Client: The target is FliS, the flagellar export chaperone from Kistimonas.
FliS sequence: MAYSMGSQNKPVAEGYGNTLRHRSMAANQGERLVLVYTTLVNQLMQAQGYMERHMWAAKGETVGRCLDIFTCLQSSLDHDRGGSIAGNLDELYRYCMLRLLQASRSNEPAIIAEIVHLVKTLKSAWDEIV
Starting antibody Fv, HC then LC variable domains: VH: QVQLQQSDAELVKPGASVKISCKASGYPFPTRVIHWVKQKPEQGLEWIGYILHVFEITKYNEKFKGKATLTADKSSSTAYMQLNSLTSEDSAVYFCKMPETPYWGQGTTLTVSS VL: DIVMTQSQKFMSTSLGNRVSVTCKASQNVGGYLAWFQQKPGQSPKTLIYSASNRNSGVPDRFTGSGSGTDFTLTINNVQSEDLAEYFCQQDYILPYTFGGGTKLEIK

This is the structural model for those sequences.
Amino acid sequence: MAYSMGSQNKPVAEGYGNTLRHRSMAANQGERLVLVYTTLVNQLMQAQGYMERHMWAAKGETVGRCLDIFTCLQSSLDHDRGGSIAGNLDELYRYCMLRLLQASRSNEPAIIAEIVHLVKTLKSAWDEIV
Amino acid sequence: QVQLQQSDAELVKPGASVKISCKASGYPFPTRVIHWVKQKPEQGLEWIGYILHVFEITKYNEKFKGKATLTADKSSSTAYMQLNSLTSEDSAVYFCKMPETPYWGQGTTLTVSS
Amino acid sequence: DIVMTQSQKFMSTSLGNRVSVTCKASQNVGGYLAWFQQKPGQSPKTLIYSASNRNSGVPDRFTGSGSGTDFTLTINNVQSEDLAEYFCQQDYILPYTFGGGTKLEIK
């Protein structure tokens, strides 16, 4: 398991709906990851647009949010239970962050397009990651 | 300058299997995704699936589950697509591609005839 | 499955003209849209990614526009080498799907 959303903090089921709650917890983890990846793609595409329009302050702010999201994804990896998938994701997230920093310094939207595609792929493959 | 080189055209009999290769070159180690696309003459393009090269994680268009199997060999930077139980409906040109680049493979023509 | 519709299968134009190839998605795909060019006897090439961004080496007379469900590839100052079939593709939700294509003829 490459990802652990350890904040399953909710809620006691209201009785014997545990089957739905149990499936909901597993699906909820995947839904959370898909939402994070979706947000990340949208933010990366915004940064790409700001870069193309030379809106440097907005670009810098948006790149910063993307880096924070990658850092959160990276820190949430469960290496004990995720094995080689967790290690590979860690390296991939690190690669994405390094490339994003390069894109931001050089104002190269094509580098961001590379990152967008990688995250879109991770989003579409969430069930192989969770 | 990434290049995608596909294996040569194939002529096969119905019921056989074929394995098409797609070798990536130009960048030392691809973290890229390889997509496979089918094109029949005078028809549109159909997305078959992708493989995330580093992990061998695959996703398939439901229409091609059981028909196509995607694999990769990291040491040779080569992705493969195996097509099983071939029929005349599988006769097409098959492309590999990397998203977000202008480059597609040159295509592999598959002809299934009795 | 998201259906991508290119309502015009054939278009004919003269050198120097401006043409627009349209693509409609059956549901909102945001900016998850690419345009491909396939010249006769060749493999496709990606012209536009993320709805409006040109790939390296693509002439600036090609522009992509639109978002959500309605997308347009505009070719300004059409050249003889633009004789090709043009496809759109959404990569928002699996399975990724292509439009049926628009063949551009130069007369």

Consultant: Every structure and every binding effect discussed here is computed; none is measured.

Client: Numbering each chain sequentially, what if the parent takes HC Val33 to Ile, HC Phe55 to Leu, HC Pro99 to Ser and HC Glu100 to Gly?

Consultant: In the parent, Val33 packs on FliS Thr121, Phe55 on Asn88, Leu89 and Leu92, and Pro99 on His117, which Glu100 only grazes. Predicted consequence: strongly reduced binding. The parent stands. The model finds no dependable placement for this variant, so its new contacts can't be described. Loss of the Phe55 ring may contribute, but the four edits can't be separated.

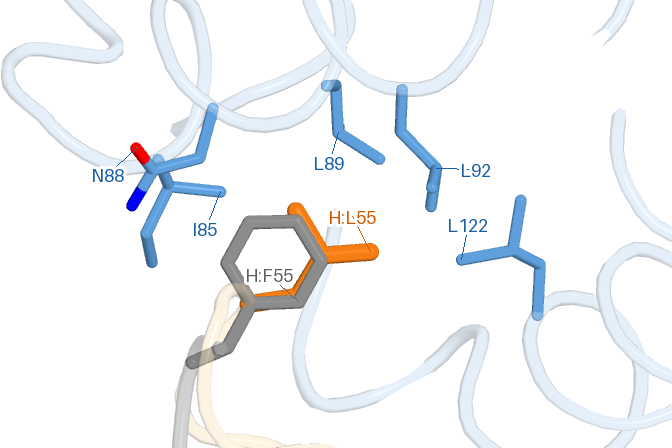
HC Phe55 to Leu laid onto the earlier pose, with the old side chain gray, the new one orange and FliS residues, including Asn88, Leu89 and Leu92, blue. These views use one predicted model apiece and draw its polar contacts as dashes; a bond that most other predictions lack is treated as absent in the text.

Client: And HC Thr31 to Val, HC Val33 to Ile, LC Tyr32 to Asp and LC Tyr49 to Arg together?

Consultant: Thr31 lies loosely near FliS Leu92, Tyr95 and Leu118, and Val33 packs on Thr121. LC Tyr32 covers Val41, Met45 and Lys120, while LC Tyr49 packs on Ala113. The variant is likely to lose a great deal of affinity, by prediction, and the parent is kept. Again no reliable pose emerges. One plausible factor is the charge Asp32 brings to a spot where Tyr32 meets apolar Val41 and Met45.

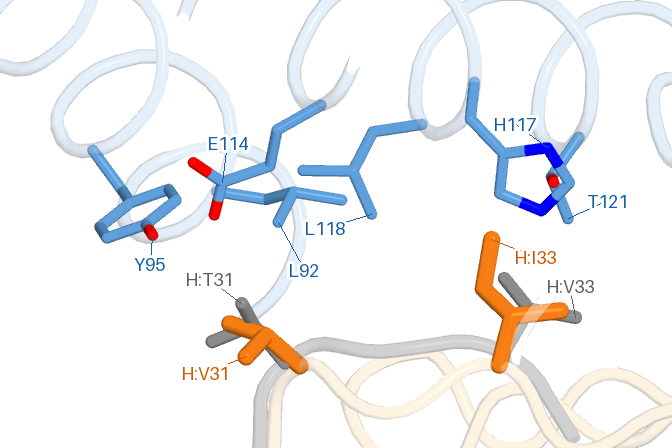
HC Thr31 to Val and HC Val33 to Ile laid onto the earlier pose, near FliS Tyr95, Leu118 and Thr121.

Client: Take HC Leu52 to Trp alone. Is that a stronger or a weaker candidate?

Consultant: Leu52 packs on FliS Thr121. With Trp it is predicted to be the stronger candidate, so Trp52 joins the parent. Trp52 packs on Leu92, Thr121 and Leu122, probably because its larger aromatic surface reaches more of the groove. The pose shifts too: LC Tyr49 now hydrogen-bonds to Gln48, while HC Lys59 loses its salt bridge with Asp127.

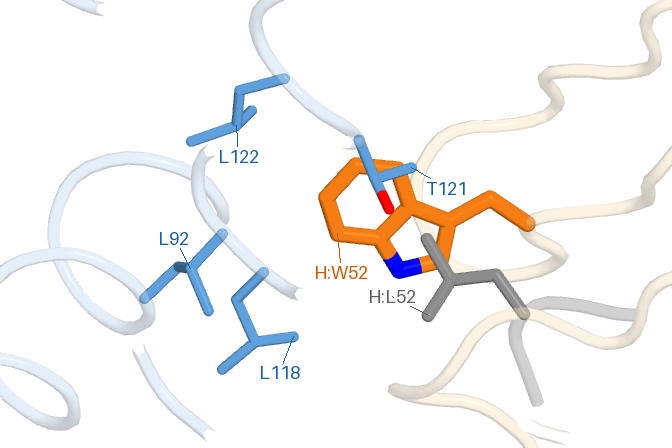
HC Leu52 to Trp beside FliS Leu92, Leu118, Thr121 and Leu122.

Client: How would you characterise HC Val54 to Leu?

Consultant: Val54 packs on FliS Asn88 and hydrogen-bonds to it through its backbone. The expected effect is unfavourable: binding suffers, and Val54 stays. Yet Leu54 keeps both contacts, so the local picture doesn't explain the result. The pose shifts, and the LC loses packing of Tyr49 on Gln48 and of Asp91 on Lys120, which may be part of the cost.

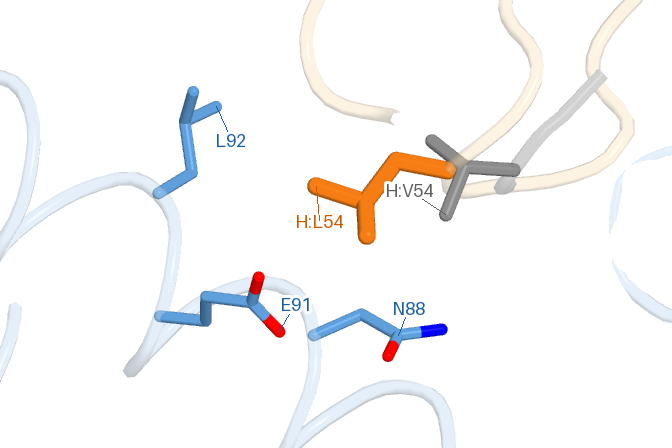
HC Val54 to Leu beside FliS Asn88, Glu91 and Leu92.

Client: If the parent acquires LC Tyr92 to Glu, which way does binding move?

Consultant: Tyr92 offers a backbone hydrogen bond to FliS Lys123. Downward, most likely, according to the model; the parent is unchanged. Glu92 loses that bond and only skims Lys120, without a salt bridge. LC Tyr49 picks up Ala110 but gives up its hydrogen bond to Gln48. The added acid evidently gains no firm partner, which may be why it doesn't pay.

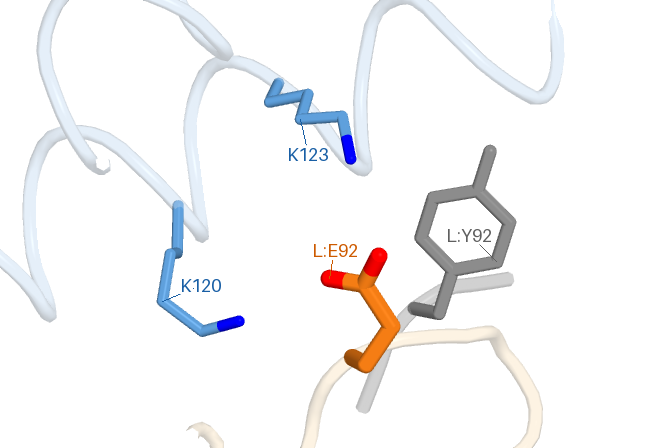
LC Tyr92 to Glu beside FliS Lys120 and Lys123.

Client: Is it true that HC Pro99 to Val with LC Asn53 to Asp would leave binding unaffected?

Consultant: Pro99 packs on FliS His117 and hydrogen-bonds to it through its backbone; Asn53 packs on and hydrogen-bonds to Gln48. No, binding is predicted to drop, and neither edit is kept. Val99 retains only the packing. Asp53 loses Gln48 and sits near Glu52, where two negative charges probably repel. The pair doesn't show which edit costs more.

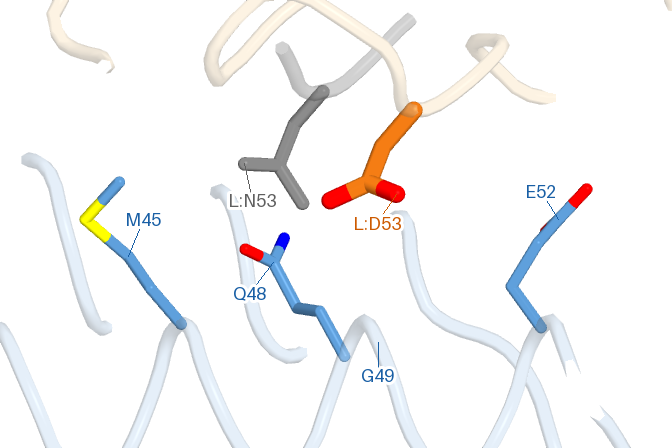
LC Asn53 to Asp beside FliS Met45, Gln48, Gly49 and Glu52.

Client: What is the consequence of HC Tyr50 to Met with LC Asn55 to Tyr?

Consultant: Tyr50 packs on FliS Thr121 and hydrogen-bonds to Ser124; Asn55 has no steady contact. In summary, enhanced binding is predicted, and both edits carry forward. Met50 still packs on Thr121 without the Ser124 bond, and Tyr55 touches nothing firmly yet. The benefit may come from the shifted pose, in which HC Ile57 packs on Val12 and Ala125 and the Lys59 side chain hydrogen-bonds to the backbone of Ser124. Credit can't be divided between the edits.

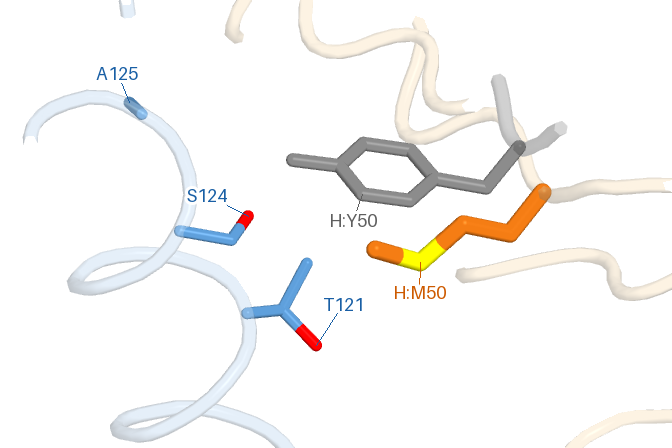
HC Tyr50 to Met beside FliS Thr121, Ser124 and Ala125.

Client: Does HC Glu56 to Gly with HC Thr58 to Ile gain or lose affinity?

Consultant: Glu56 brushes FliS Gln8, Asn9 and Pro11, and Thr58 has no steady contact. Likely neither: affinity is expected to hold, and the parent stays as it is. Gly56 and Ile58 make no lasting contacts either, which fits a flat result. HC Tyr27 loses its hydrogen bond to Glu114 and Ile57 its packing on Val12, with no evident predicted penalty.

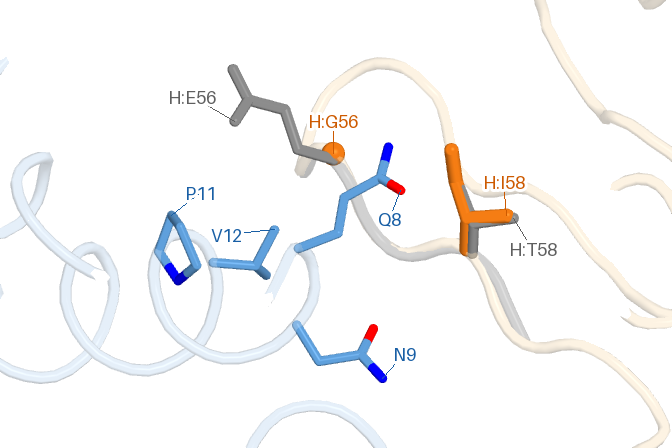
HC Glu56 to Gly and HC Thr58 to Ile near FliS Gln8, Asn9, Pro11 and Val12.

Client: Now HC Trp52 to Leu, HC Ile57 to Tyr, LC Tyr32 to Ile and LC Ser50 to Asn. Stronger or weaker?

Consultant: Trp52 packs on FliS Leu92, Leu118, Thr121 and Leu122, and Ile57 on Val12, Leu122 and Ala125. LC Tyr32 covers Val41, Met45 and Lys120, and Ser50 hydrogen-bonds to Gln48. Much weaker, the prediction says, so all four parent residues remain. No trustworthy pose comes out. Losing Trp52's broad surface is a likely contributor, since the opposite change helps on its own, but the other three shares are unknown.

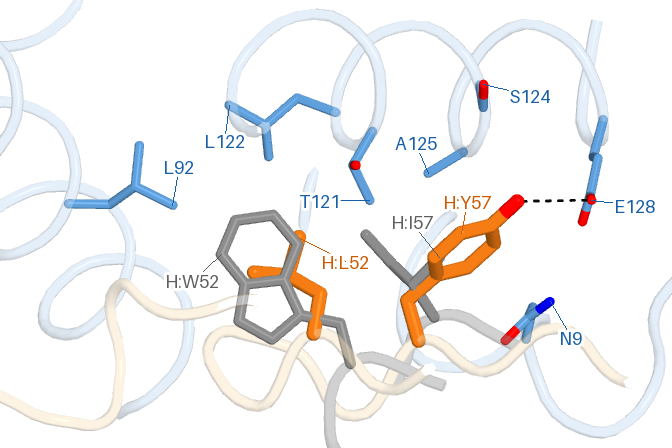
HC Trp52 to Leu and HC Ile57 to Tyr near FliS Leu92, Thr121, Leu122 and Ala125.

Client: Characterise HC Tyr27 to Glu, HC Ile57 to Val, LC Tyr32 to Ser and LC Asn53 to Arg.

Consultant: Tyr27 hydrogen-bonds to FliS Glu114, and Ile57 packs on Val12, Leu122 and Ala125. LC Tyr32 covers Val41, Met45 and Lys120; Asn53 packs on Glu52. Very unfavourable, by prediction, and nothing is adopted. Glu27 has no steady contact, Val57 keeps only Ala125, and Ser32 keeps only Lys120, through a hydrogen bond. Arg53 does form a salt bridge with Glu52, but that doesn't rescue the group. Lost apolar packing is the likeliest common thread.

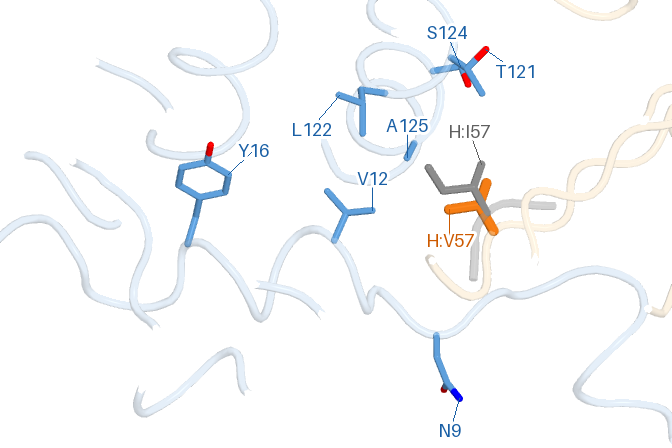
HC Ile57 to Val near FliS Val12, Leu122, Ser124 and Ala125.

Client: Suppose the parent acquires HC Met50 to Tyr, HC Phe55 to Leu, LC Tyr32 to Asp and LC Asn53 to Ser. Which direction?

Consultant: Met50 packs on FliS Thr121, Phe55 on Asn88, Leu89 and Leu92, LC Tyr32 on Val41, Met45 and Lys120, and Asn53 on Glu52. Sharply downward, most likely, in the model; the parent holds. The pose shifts, Tyr50 and Ser53 find no steady contact, and Leu55 packs on Pro11, Val12 and Leu89. Asp32 gains a salt bridge with Lys120 but loses its apolar neighbours, a plausible part of a cost that four edits share.

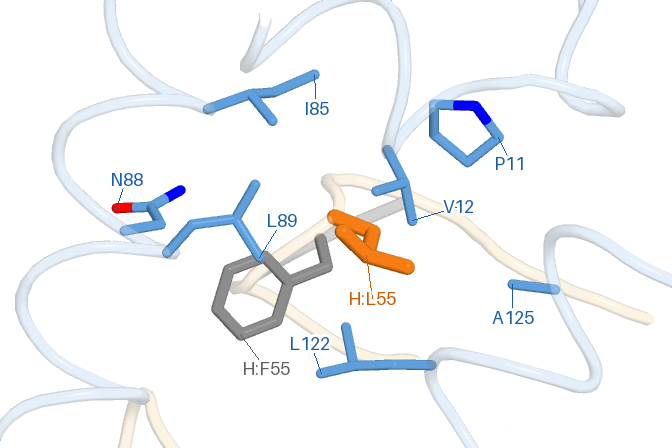
HC Phe55 to Leu near FliS Pro11, Val12, Asn88 and Leu89.

Client: Would HC Phe55 to Leu with LC Asn53 to Ser leave binding unaffected?

Consultant: Phe55 packs on FliS Asn88, Leu89 and Leu92, and Asn53 on Glu52. No, binding is expected to drop, so Phe55 and Asn53 stay. Leu55 keeps Asn88 and Leu89 but not Leu92, while Ser53 hydrogen-bonds to Glu52. The smaller, non-aromatic Leu probably fills the site less well, though Ser53 may share the blame.

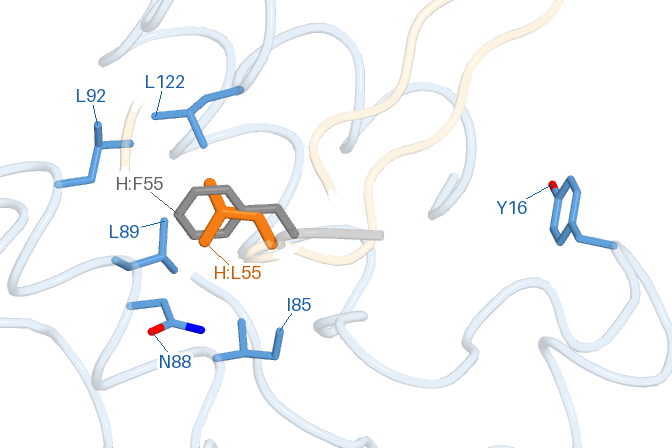
HC Phe55 to Leu beside FliS Asn88, Leu89 and Leu92.

Client: And LC Tyr32 to Asp by itself?

Consultant: Tyr32 packs on FliS Val41, Met45 and Lys120. Reduced binding is the prediction, and Tyr32 remains. Asp32 forms a salt bridge with Lys120 but no longer packs on Val41 or Met45. With no other edit present, the inference is cleaner: one charge pair doesn't seem to repay the lost aromatic packing.

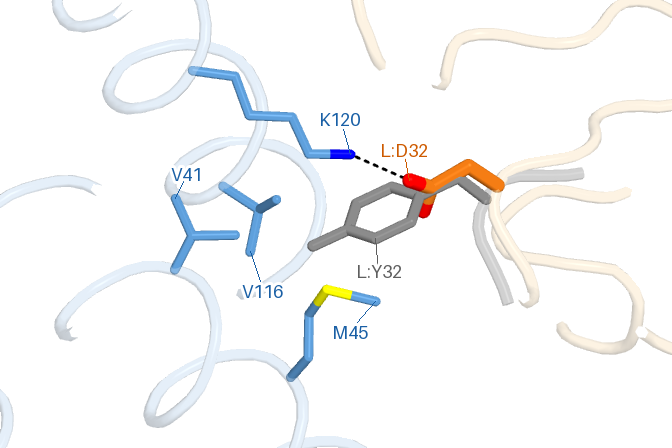
LC Tyr32 to Asp beside FliS Val41, Met45, Val116 and Lys120.

Client: Assess HC Thr31 to Val, HC Pro99 to Tyr, HC Glu100 to Gly and HC Thr101 to Leu.

Consultant: Thr31 packs on FliS Tyr95 and Leu118, and Pro99 on His117. Glu100 lies against Glu114, like charge to like, and Thr101 has no steady contact. The variant is likely to gain affinity, by prediction, and all four edits are adopted. Val31 and Tyr99 keep their predecessors' contacts, Gly100 makes a backbone-to-backbone hydrogen bond with Glu114, and Leu101 packs on Glu114. Removing the Glu100 charge probably helps, but no single edit is isolated.

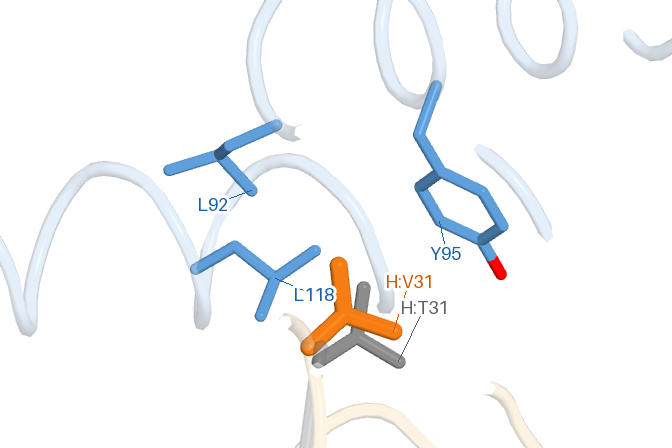
HC Thr31 to Val beside FliS Leu92, Tyr95 and Leu118.

Client: Which design is best overall, then?

Consultant: This last one, predicted to bind far better than the start. It carries HC Val31, Met50, Trp52, Tyr99, Gly100 and Leu101, plus LC Tyr55.
Best design, HC then LC: VH: QVQLQQSDAELVKPGASVKISCKASGYPFPVRVIHWVKQKPEQGLEWIGMIWHVFEITKYNEKFKGKATLTADKSSSTAYMQLNSLTSEDSAVYFCKMYGLPYWGQGTTLTVSS VL: DIVMTQSQKFMSTSLGNRVSVTCKASQNVGGYLAWFQQKPGQSPKTLIYSASNRYSGVPDRFTGSGSGTDFTLTINNVQSEDLAEYFCQQDYILPYTFGGGTKLEIK

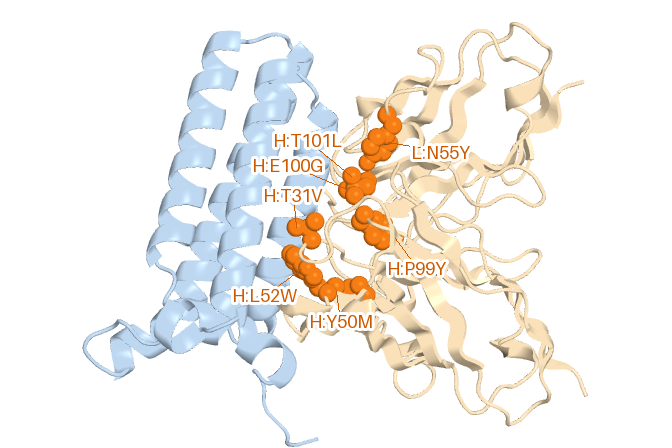
The whole complex, with FliS pale blue, the antibody pale orange and the side chains that differ from the start shown as orange spheres.

Client: So what does FliS want from a binder?

Consultant: The predictions favor broad apolar and aromatic packing on its helices. HC Trp52, against Leu92, Leu118, Thr121 and Leu122, has the clearest support, because that edit helps alone. HC Phe55 looks worth keeping over Leu on Asn88, Leu89 and Leu92, though Leu is only ever tried in company. LC Tyr32 should stay aromatic over Met45 and Lys120: Asp fails alone, and Ile and Ser fail within groups.

Near Glu114 and Glu52, the predictions advise against adding acids. HC Gly100 and LC Asn53 suit those places, while Arg at LC 53 remains unresolved. HC Tyr99 on His117 and Met50 on Thr121 belong to favourable combinations, so their own shares are uncertain. HC Val54 and LC Tyr92 are best left alone, even though the contacts explain Val54 poorly. HC 56 and 58 seem tolerant, at least to the pair tried. Above all, a new salt bridge or hydrogen bond shouldn't be bought with lost apolar packing.